A binder for this site faces a mixed chemical problem: it must satisfy the backbone of an exposed strand while accommodating both charged and nonpolar side chains on the nearby helices and loops. The target is a CinA C-terminal domain-containing protein from a Flavobacteriales bacterium, and the binder is a 67-residue minibinder. Every structure and binding outcome here is computed, not measured.

Target sequence: MHLLHNLLLKHSSTLAVAESFTSGLLSSKISSVSGSSSYFKGGLVVYQNSIKSDVLSVPMSIIMEKTEVSYEVAKEMAVNTLNKFNSDYSISTTGYAGPNGGNKNCPIGTFFIAVACRRESVSKKFFFKGNRSEITNYAVEQAILFLFNYIKNKK

Starting binder: QTFDIALALGRALGPGEEAQINRTEEDAREAAEEIERLPDSDPVEAEVTPVDRPRFPFKLTLRPKPQ

Modelled complex:
């Protein structure tokens, strides 16, 4: 987290997050660094699908067509969070941490991370074999790294 | 250059991986032109398709080329 912290400070950029299965752990990790209040606007835990729709305006039709664990839902979560918080960047997380859930195409351990800025959104599928806690913690680490690399690779 | 960042992401993808980038019409049109200029030796396959969404109506899908 310190690398991302320093990069956000250097660029005077703000961040907001939307979490499903990570359940506030991403927000907690970001806010654990002293001085994070200068860039961290806040976050949402949109755990149930109806909350993704009602609070973040993720179209229920997309959730029904693609499921909530998809490139498309991760993207909608990130884009709508960016706009809701008026942040420079956003991160979203959605996935199956188990022990229940998953499907043939997205087994337990599958998650999606999206990042957004005003010009674009980027989403990627991840997989990690582990128990619920291990999958969740890995996803938090990967989300921070994904945004860090994204910002670092912009001009 | 927005497309150079997309190529860097695409080149970091492992076998069977995919990344999706959602963009404005202008940035997607630029990406389509850059995709057309990619040499056949480039390890990244990219495709631009429309999406019925207001903010980013185009999707760039990145995959590693088959070996």
């Amino acid at each position: 987290m310190h690398l991302l912290h320093n990069l956000l400070l250097k660029h005077s950029s703000t961040l907001a997050v939307a979490e499903s299965f990570t359940s506030g752990l991403l927000s907690s990790k970001i806010s654990s660094v002293s001085g994070s209040s200068s860039y961290f606007k806040g976050g949402l835990v949109v755990y149930q699908n109806s909350i993704k729709s009602d609070v973040l305006s993720v179209p229920m039709s997309i959730i029904m067509e693609k499921t909530e664990v998809s490139y498309e839902v991760a993207k909608e979560m990130a884009v709508n969070t960016l706009n809701k918080f008026n942040s420079d960047y956003s991160i979203s997380t959605t996935g199956y941490a188990g022990p229940n859930g998953g499907n043939k195409n997205c087994p337990i351990g599958t998650f999606f991370i999206a990042v957004a800025c005003r010009r674009e959104s980027v989403s990627k599928k991840f997989f990690f074999k582990g128990n619920r806690s291990e999958i969740t913690n890995y996803a938090v680490e990967q989300a921070i790294l994904f945004l860090f690399n994204y910002i670092k690779n912009k001009k | 250059q927005t497309f150079d960042i997309a190529l860097a992401l695409g080149r970091a993808l492992g076998p069977g991986e995919e990344a999706q980038i959602n963009r404005t019409e202008e940035d997607a049109r630029e990406a389509a032109e850059e995709i057309e200029r990619l040499p056949d030796s480039d390890p990244v396959e990219a495709e631009v398709t429309p999406v019925d969404r207001p903010r980013f109506p185009f999707k760039l899908t990145l995959r590693p080329k088959p070996q």

In the starting model, the binder's first strand pairs with the target's, Gln20 to target Ser123 and Asn22 to target Ser121. Binder Glu17, Arg23, Asp27 and Arg53 form salt bridges with target Lys124, Glu120, Arg119 and Glu76, respectively. Each mutant carries replacements in the binder and is compared with the parent, the best design up to that point.

## Mutant 1

Problem: Does R53L+F56M undermine what the parent does well?

Solution: Yes, predicted binding is far worse, with no reliable pose. In the parent, loop residue Arg53 pairs with target Glu76, while Phe56 lies against target Val79 and the stretch from Arg118 to Ser121. Leucine gives up the charge and methionine the flat ring; either loss could matter.

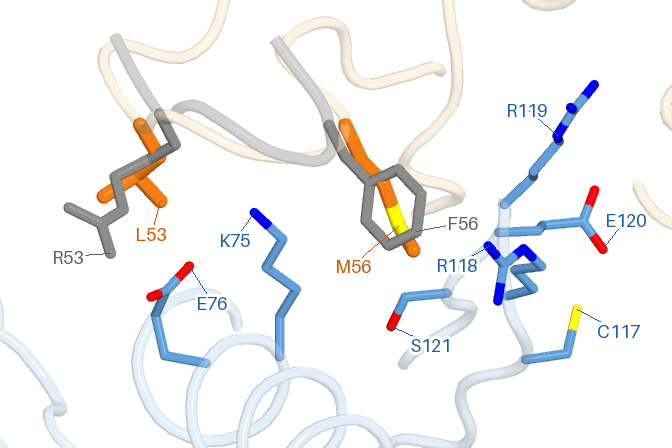
R53L+F56M near target Glu76 and Arg119, with old side chains gray, new ones orange and target residues blue. Throughout, dashed lines are the polar contacts of just the one model drawn; the text counts only contacts that most of the models share.

## Mutant 2

Problem: Does L9I+E17P+N22I improve complementarity with the target?

Solution: No, modelled binding worsens sharply and the docking is uncertain. Proline cannot keep binder Glu17's salt bridge to target Lys124, and isoleucine puts a nonpolar group where Asn22 meets target Lys75. Binder Leu9, in the first helix, only grazes the target, and its share is unknown.

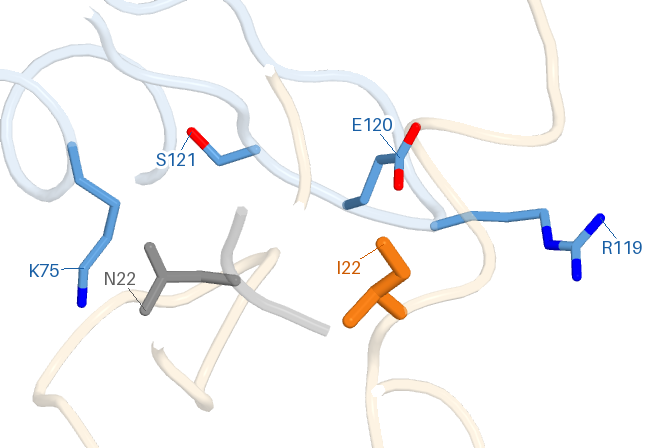
N22I overlaid on the parent's pose, near target Lys75 and Ser121.

## Mutant 3

Problem: How does A19L+R53H bind compared with the parent?

Solution: It is predicted to bind much more weakly. On the binder's strand, Leu19 reaches target Lys124 and Phe146, whereas alanine just brushed Ser123. Binder Gln20 and Asn22 also gain hydrogen bonds to target Lys75. However, His53 offers target Glu76 a hydrogen bond in place of a salt bridge, and binder Arg55 and Phe56 lose some packing. A loosened loop may outweigh the gains.

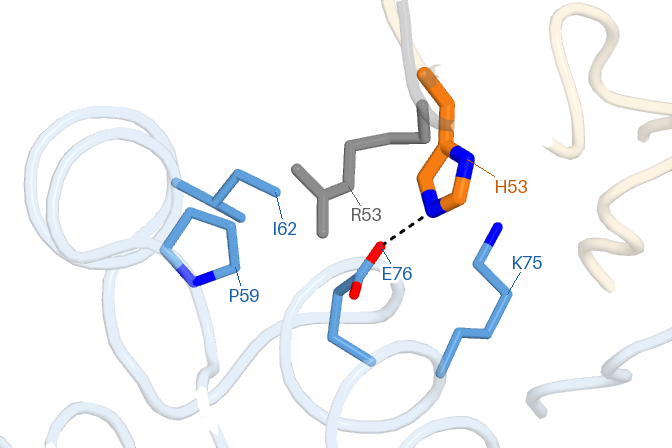
R53H beside target Pro59, Ile62, Lys75 and Glu76.

## Mutant 4

Problem: Would L9M+R53A be preferred over the parent?

Solution: No, the parent is expected to bind far better, and the mutant finds no convincing placement. Alanine lacks the reach and charge that let binder Arg53 touch target Pro59 and pair with Glu76. That is a plausible cause, although the more flexible Met9 may contribute.

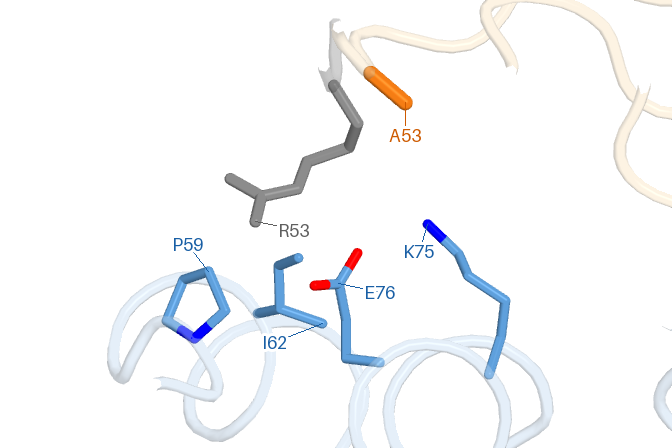
R53A near target Pro59 and Glu76.

## Mutant 5

Problem: Does L9I+E17R lose affinity for the target?

Solution: Yes, much of the predicted affinity goes, along with any dependable pose. Arginine puts a positive charge where binder Glu17 pairs with target Lys124, probably turning attraction into repulsion. Isoleucine also suits a helix less well than Leu9, which lightly touches target Val122 and Phe146.

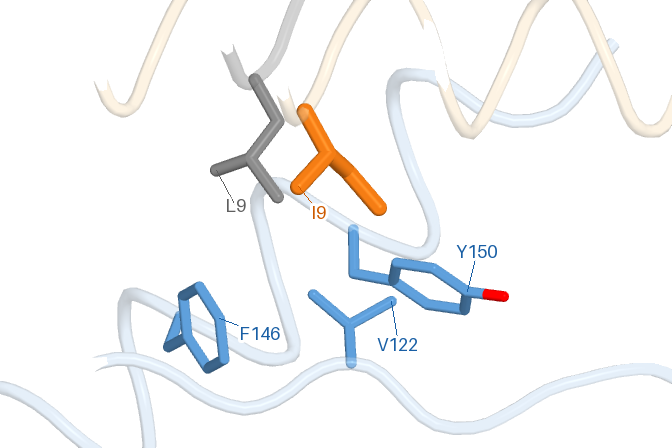
L9I overlaid on the parent's pose, near target Val122, Phe146 and Tyr150.

## Mutant 6

Problem: Does L9E+R53F+F56L undermine the parent's hold on the target?

Solution: Yes, severely in the prediction, which settles on no clear arrangement. Binder Glu9 brings a charge toward nonpolar target Val122 and Phe146, Phe53 cannot form a salt bridge with target Glu76, and Leu56 offers target Val79 less surface than a ring. Any of these could be responsible.

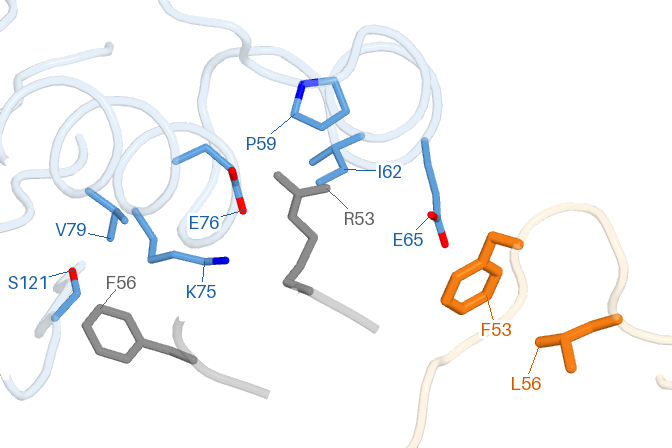
R53F+F56L overlaid on the parent's pose, near target Glu76 and Val79.

## Mutant 7

Problem: Does I5N+E18Y+N22S give a more complementary interface?

Solution: No, computed binding falls steeply and the pose is unresolved. In the parent, helical Ile5 rests against target Asn153 and Lys154, Glu18 against target Tyr71, and Asn22 against target Lys75. The replacements make the first polar, the second bulky and the third shorter, so the damage cannot be traced to one site.

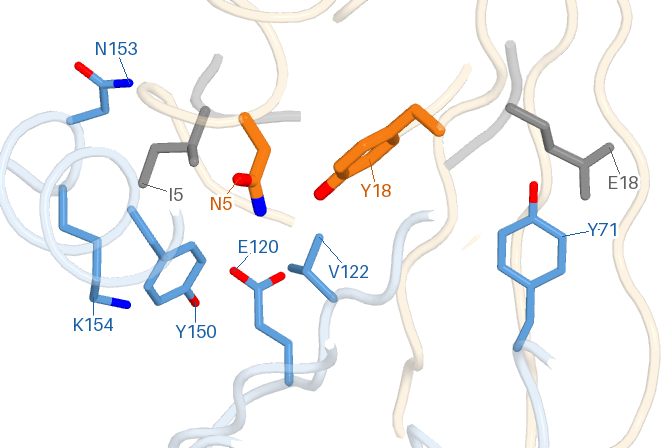
I5N+E18Y overlaid on the parent's pose, near target Tyr71, Asn153 and Lys154.

## Mutant 8

Problem: How does L9M+Q20M+F56Y compare with the parent?

Solution: Its modelled binding is far weaker, with no trustworthy docking. Methionine removes the amide of binder Gln20, which lies against target Tyr71, and tyrosine adds a hydroxyl to the ring beside target Val79. These are modest chemical changes, as is Met9, and the old contacts do not explain so large a loss.

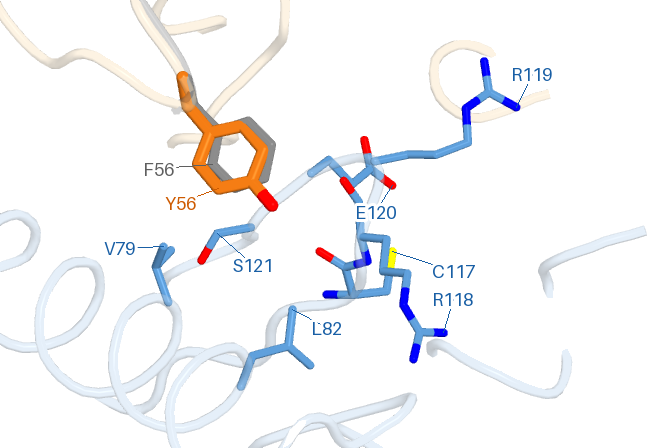
F56Y overlaid on the parent's pose, near target Val79 and Arg118.

## Mutant 9

Problem: Is T2E+A19P+R55E preferable for engaging the target?

Solution: No, the prediction strongly favors the parent and cannot place the mutant with confidence. Proline has no backbone NH and may distort the binder's pairing strand. Meanwhile, binder Glu2 brings a like charge toward target Glu120, and Glu55 reverses the charge of a loop residue that contacts target Asn83.

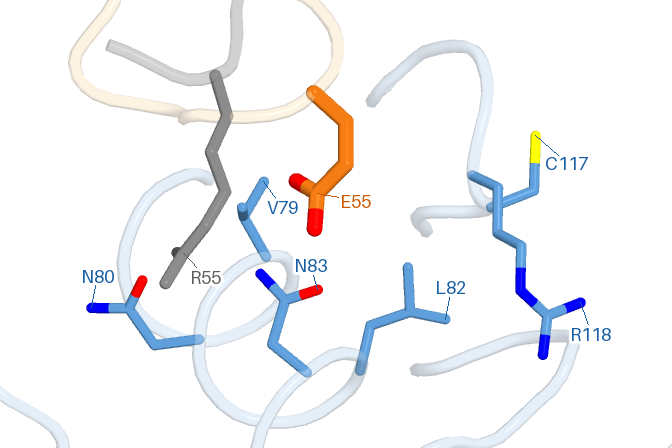
R55E overlaid on the parent's pose, near target Val79 and Asn83.

## Mutant 10

Problem: Does D27E+F56W cost the binder affinity?

Solution: Yes, the predicted loss is large and the binding mode unclear. Glutamate keeps the charge that Asp27, in the binder's second helix, presents to target Arg119, but extends it farther. Tryptophan enlarges the ring beside target Val79. Both preserve the general chemistry, suggesting that geometry matters at one or both sites.

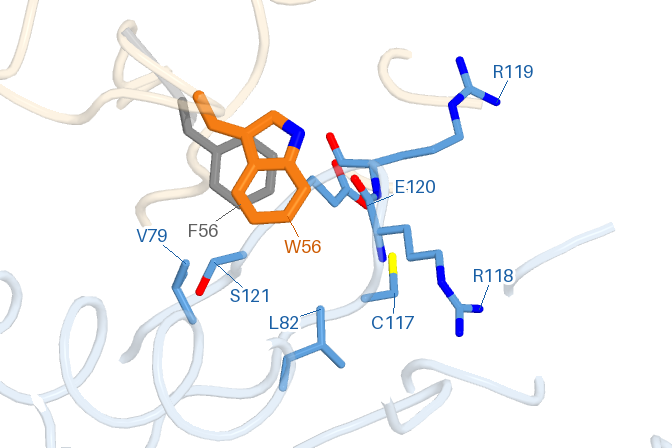
F56W overlaid on the parent's pose, near target Val79 and Arg119.

## Mutant 11

Problem: Does T2V+L13D+E18V weaken what the parent has built?

Solution: Yes, expected binding drops heavily, and no firm pose emerges. Binder Leu13 leans on target Lys124, and aspartate, despite its complementary charge, offers little nonpolar surface. Branched Val18 may disturb the loop whose backbone hydrogen-bonds to target Tyr71. Binder Thr2 has little contact to lose.

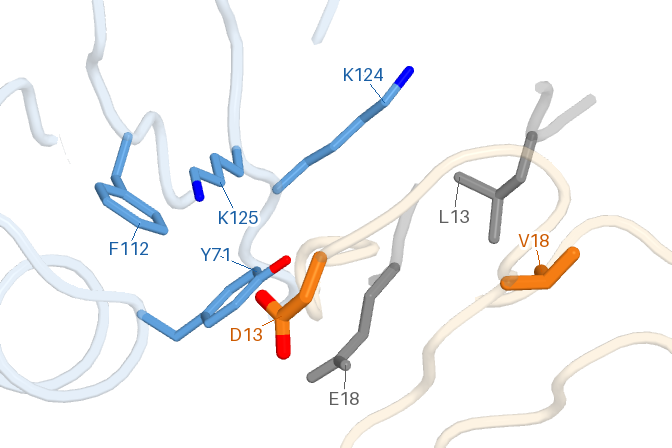
L13D+E18V overlaid on the parent's pose, near target Tyr71 and Lys124.

## Mutant 12

Problem: Does L13F+E18M+T24Q improve the fit to the target?

Solution: No, predicted binding is much poorer and the placement doubtful. Binder Phe13 puts a rigid ring where leucine meets target Lys124, Met18 removes a charge beside target Tyr71, and Gln24 lengthens a residue that skims target Arg119. The loops flanking the binder's strand may be sensitive to shape.

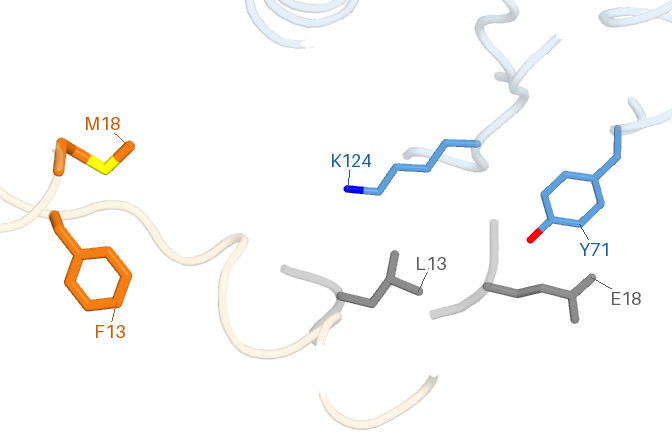
L13F+E18M overlaid on the parent's pose, near target Tyr71 and Lys124.

## Mutant 13

Problem: How well does L9F+I21L bind relative to the parent?

Solution: It is modelled as binding far more weakly, without a credible pose. Binder Ile21 sits against target Glu120 and Val122, and leucine has a different shape and less preference for strands. Binder Phe9 may also be too bulky for the space near target Phe146.

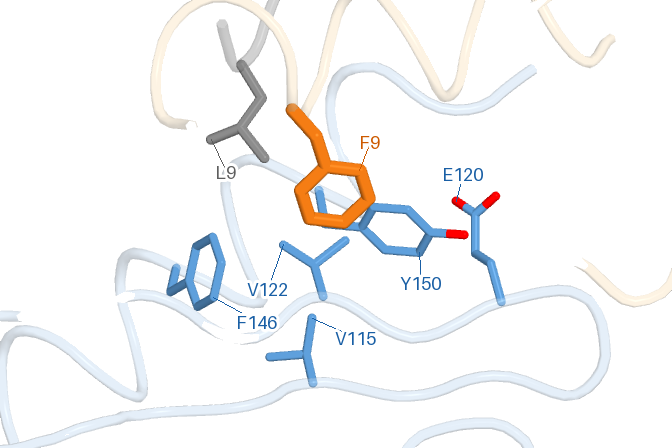
L9F near target Val122, Phe146 and Tyr150.

## Mutant 14

Problem: Would Q1S+T2S+I5G be chosen over the parent?

Solution: Yes, it is predicted to bind better, and it becomes the parent. Neither serine holds a steady contact, and Gly5 gives up most of isoleucine's packing on target Asn153 and Lys154. Elsewhere, binder Gln20 and Asn22 gain hydrogen bonds to target Lys75, while Arg53 packs against target Ile62 and no longer sits near the like charge of Lys75. A trimmer N-terminal end may let the binder seat better, though no single replacement can take the credit.

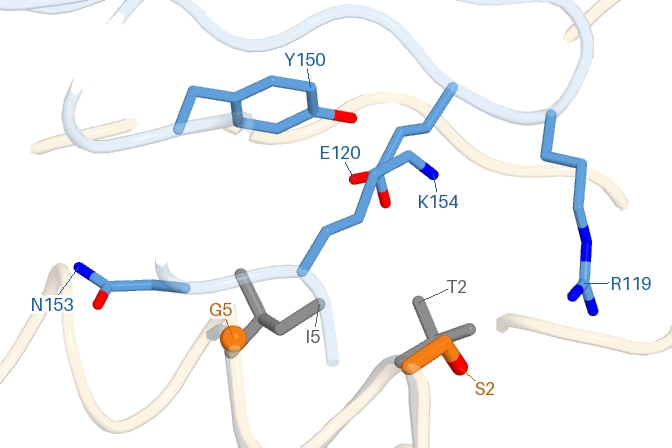
T2S+I5G near target Glu120, Asn153 and Lys154.

## Mutant 15

Problem: Does G10A+A19L lose affinity for the target?

Solution: No, it gains predicted affinity and is carried forward. Binder Leu19 covers target Val122 and Phe146, which alanine could not reach, and binder Leu9 now packs against target Phe146, Asn149 and Tyr150. This nonpolar cluster seems to outweigh Phe56's lost contact with target Arg118 and Ser121. Binder Ala10 makes no lasting contact but may steady its helix. A19L also appears in mutant 3, so that loss probably reflects R53H or the different parent.

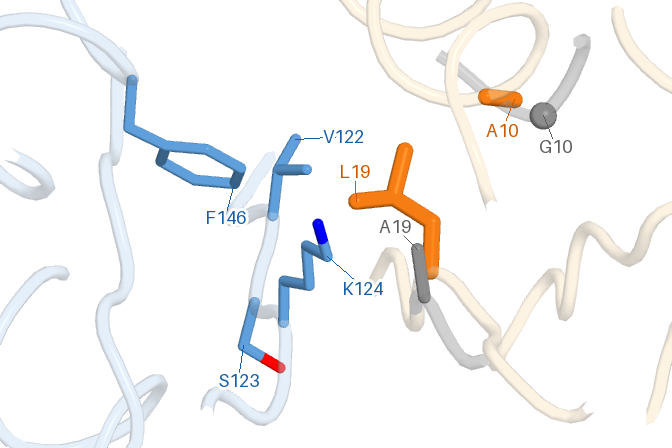
G10A+A19L near target Val122 and Phe146.

## Mutant 16

Problem: Does L13F+I21H undermine the parent's interface?

Solution: Yes, computed binding is far worse and the pose is no longer secure. Histidine puts a polar ring where binder Ile21 meets target Val122, and Phe13 again changes the surface offered to target Lys124. Both positions have now featured in large losses twice, but neither has been changed alone.

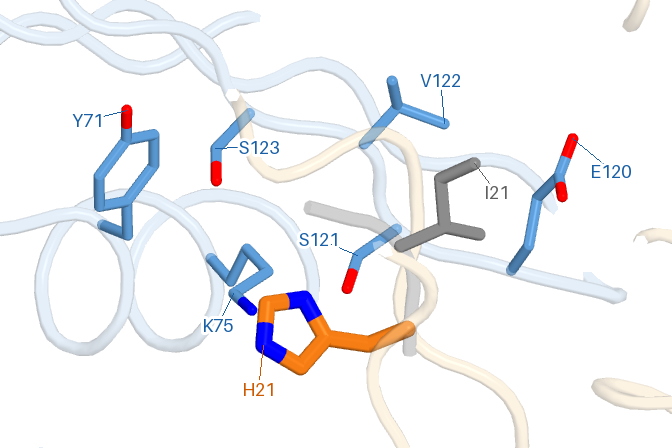
I21H overlaid on the parent's pose, near target Glu120 and Val122.

## Mutant 17

Problem: Does A32L+E33A improve complementarity with the target?

Solution: Yes, in that predicted binding improves, and this mutant becomes the parent. Both positions lie in the binder's second helix, with no steady target contact before or after, so contacts do not explain the gain. Better packing or helix stability within the binder is one possibility.

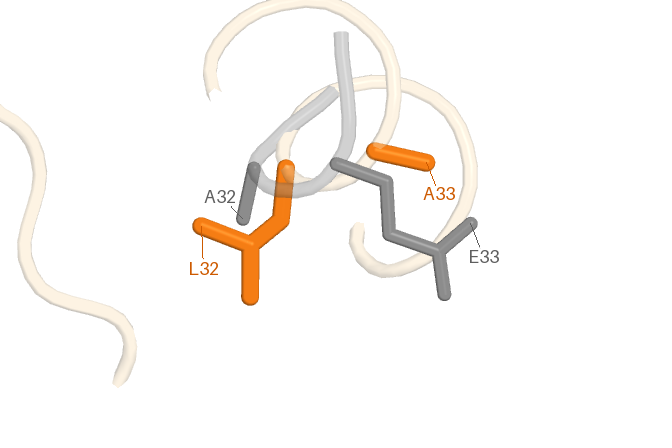
A32L+E33A, with no target residue close enough to be drawn.

## Mutant 18

Problem: How does E17I+E30Q+F56L bind compared with the parent?

Solution: It is predicted to bind far more weakly, in a different pose, so the parent stays. Binder Ile17 touches target Val122 and Lys124 but forfeits the salt bridge. Neutral Gln30 loses the salt bridge that the parent's Glu30 makes with target Arg119. Binder Leu56 still meets Arg119 but lets go of target Val79 and Glu120. Together these losses probably release the original pose.

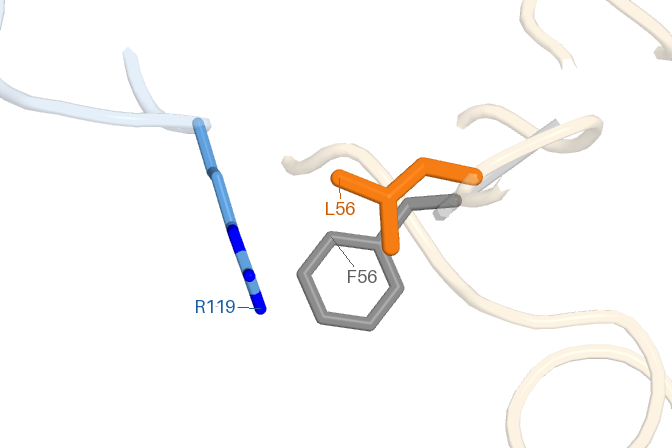
F56L near target Arg119, with the parent laid onto the new pose.

## What the target wants

The best design is mutant 17, which carries Q1S+T2S+I5G+G10A+A19L+A32L+E33A. Its interface is modelled with confidence, and its predicted binding is far better than the start's.

Final binder: SSFDGALALARALGPGEELQINRTEEDAREALAEIERLPDSDPVEAEVTPVDRPRFPFKLTLRPKPQ

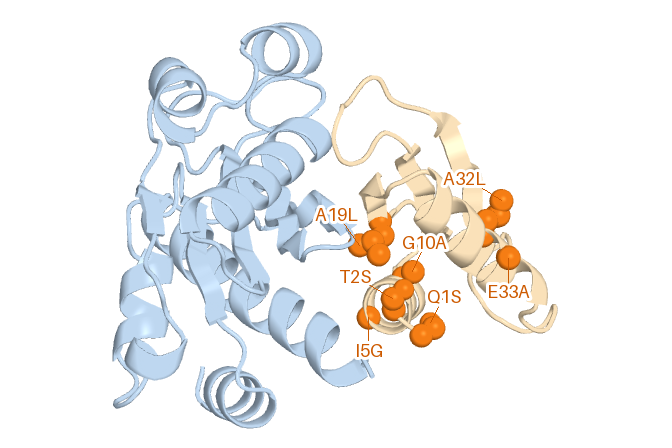
The whole final complex, with the target pale blue, the binder pale orange and side chains that differ from the start as orange spheres.

The predictions favor a binder strand paired with target Ser121 and Ser123, with amides at binder positions 20 and 22 to hydrogen-bond to target Lys75. Beside it they favor aliphatic side chains, binder Leu9, Leu19 and Ile21, over the patch formed by target Val122, Phe146 and Tyr150. Binder Leu13 adds packing on target Lys124, and Glu18 and Gln20 on target Tyr71.

Around this core, the favored design matches charges: binder Glu17 to target Lys124, Arg23 to target Glu120, Asp27 and Glu30 to target Arg119, and Arg53 to target Glu76. Next to Arg53, binder Arg55 hydrogen-bonds to target Asn83 and Phe56 covers target Val79. Small residues near the binder's N-terminus and helix-friendly ones at positions 10, 32 and 33 accompany the predicted gains.

Because the replacements come in groups, the cautions are inferences. The predictions argue against removing or reversing the paired charges, putting proline in or near the pairing strand, and replacing binder Leu9, Leu13, Ile21 or Phe56, even with similar residues.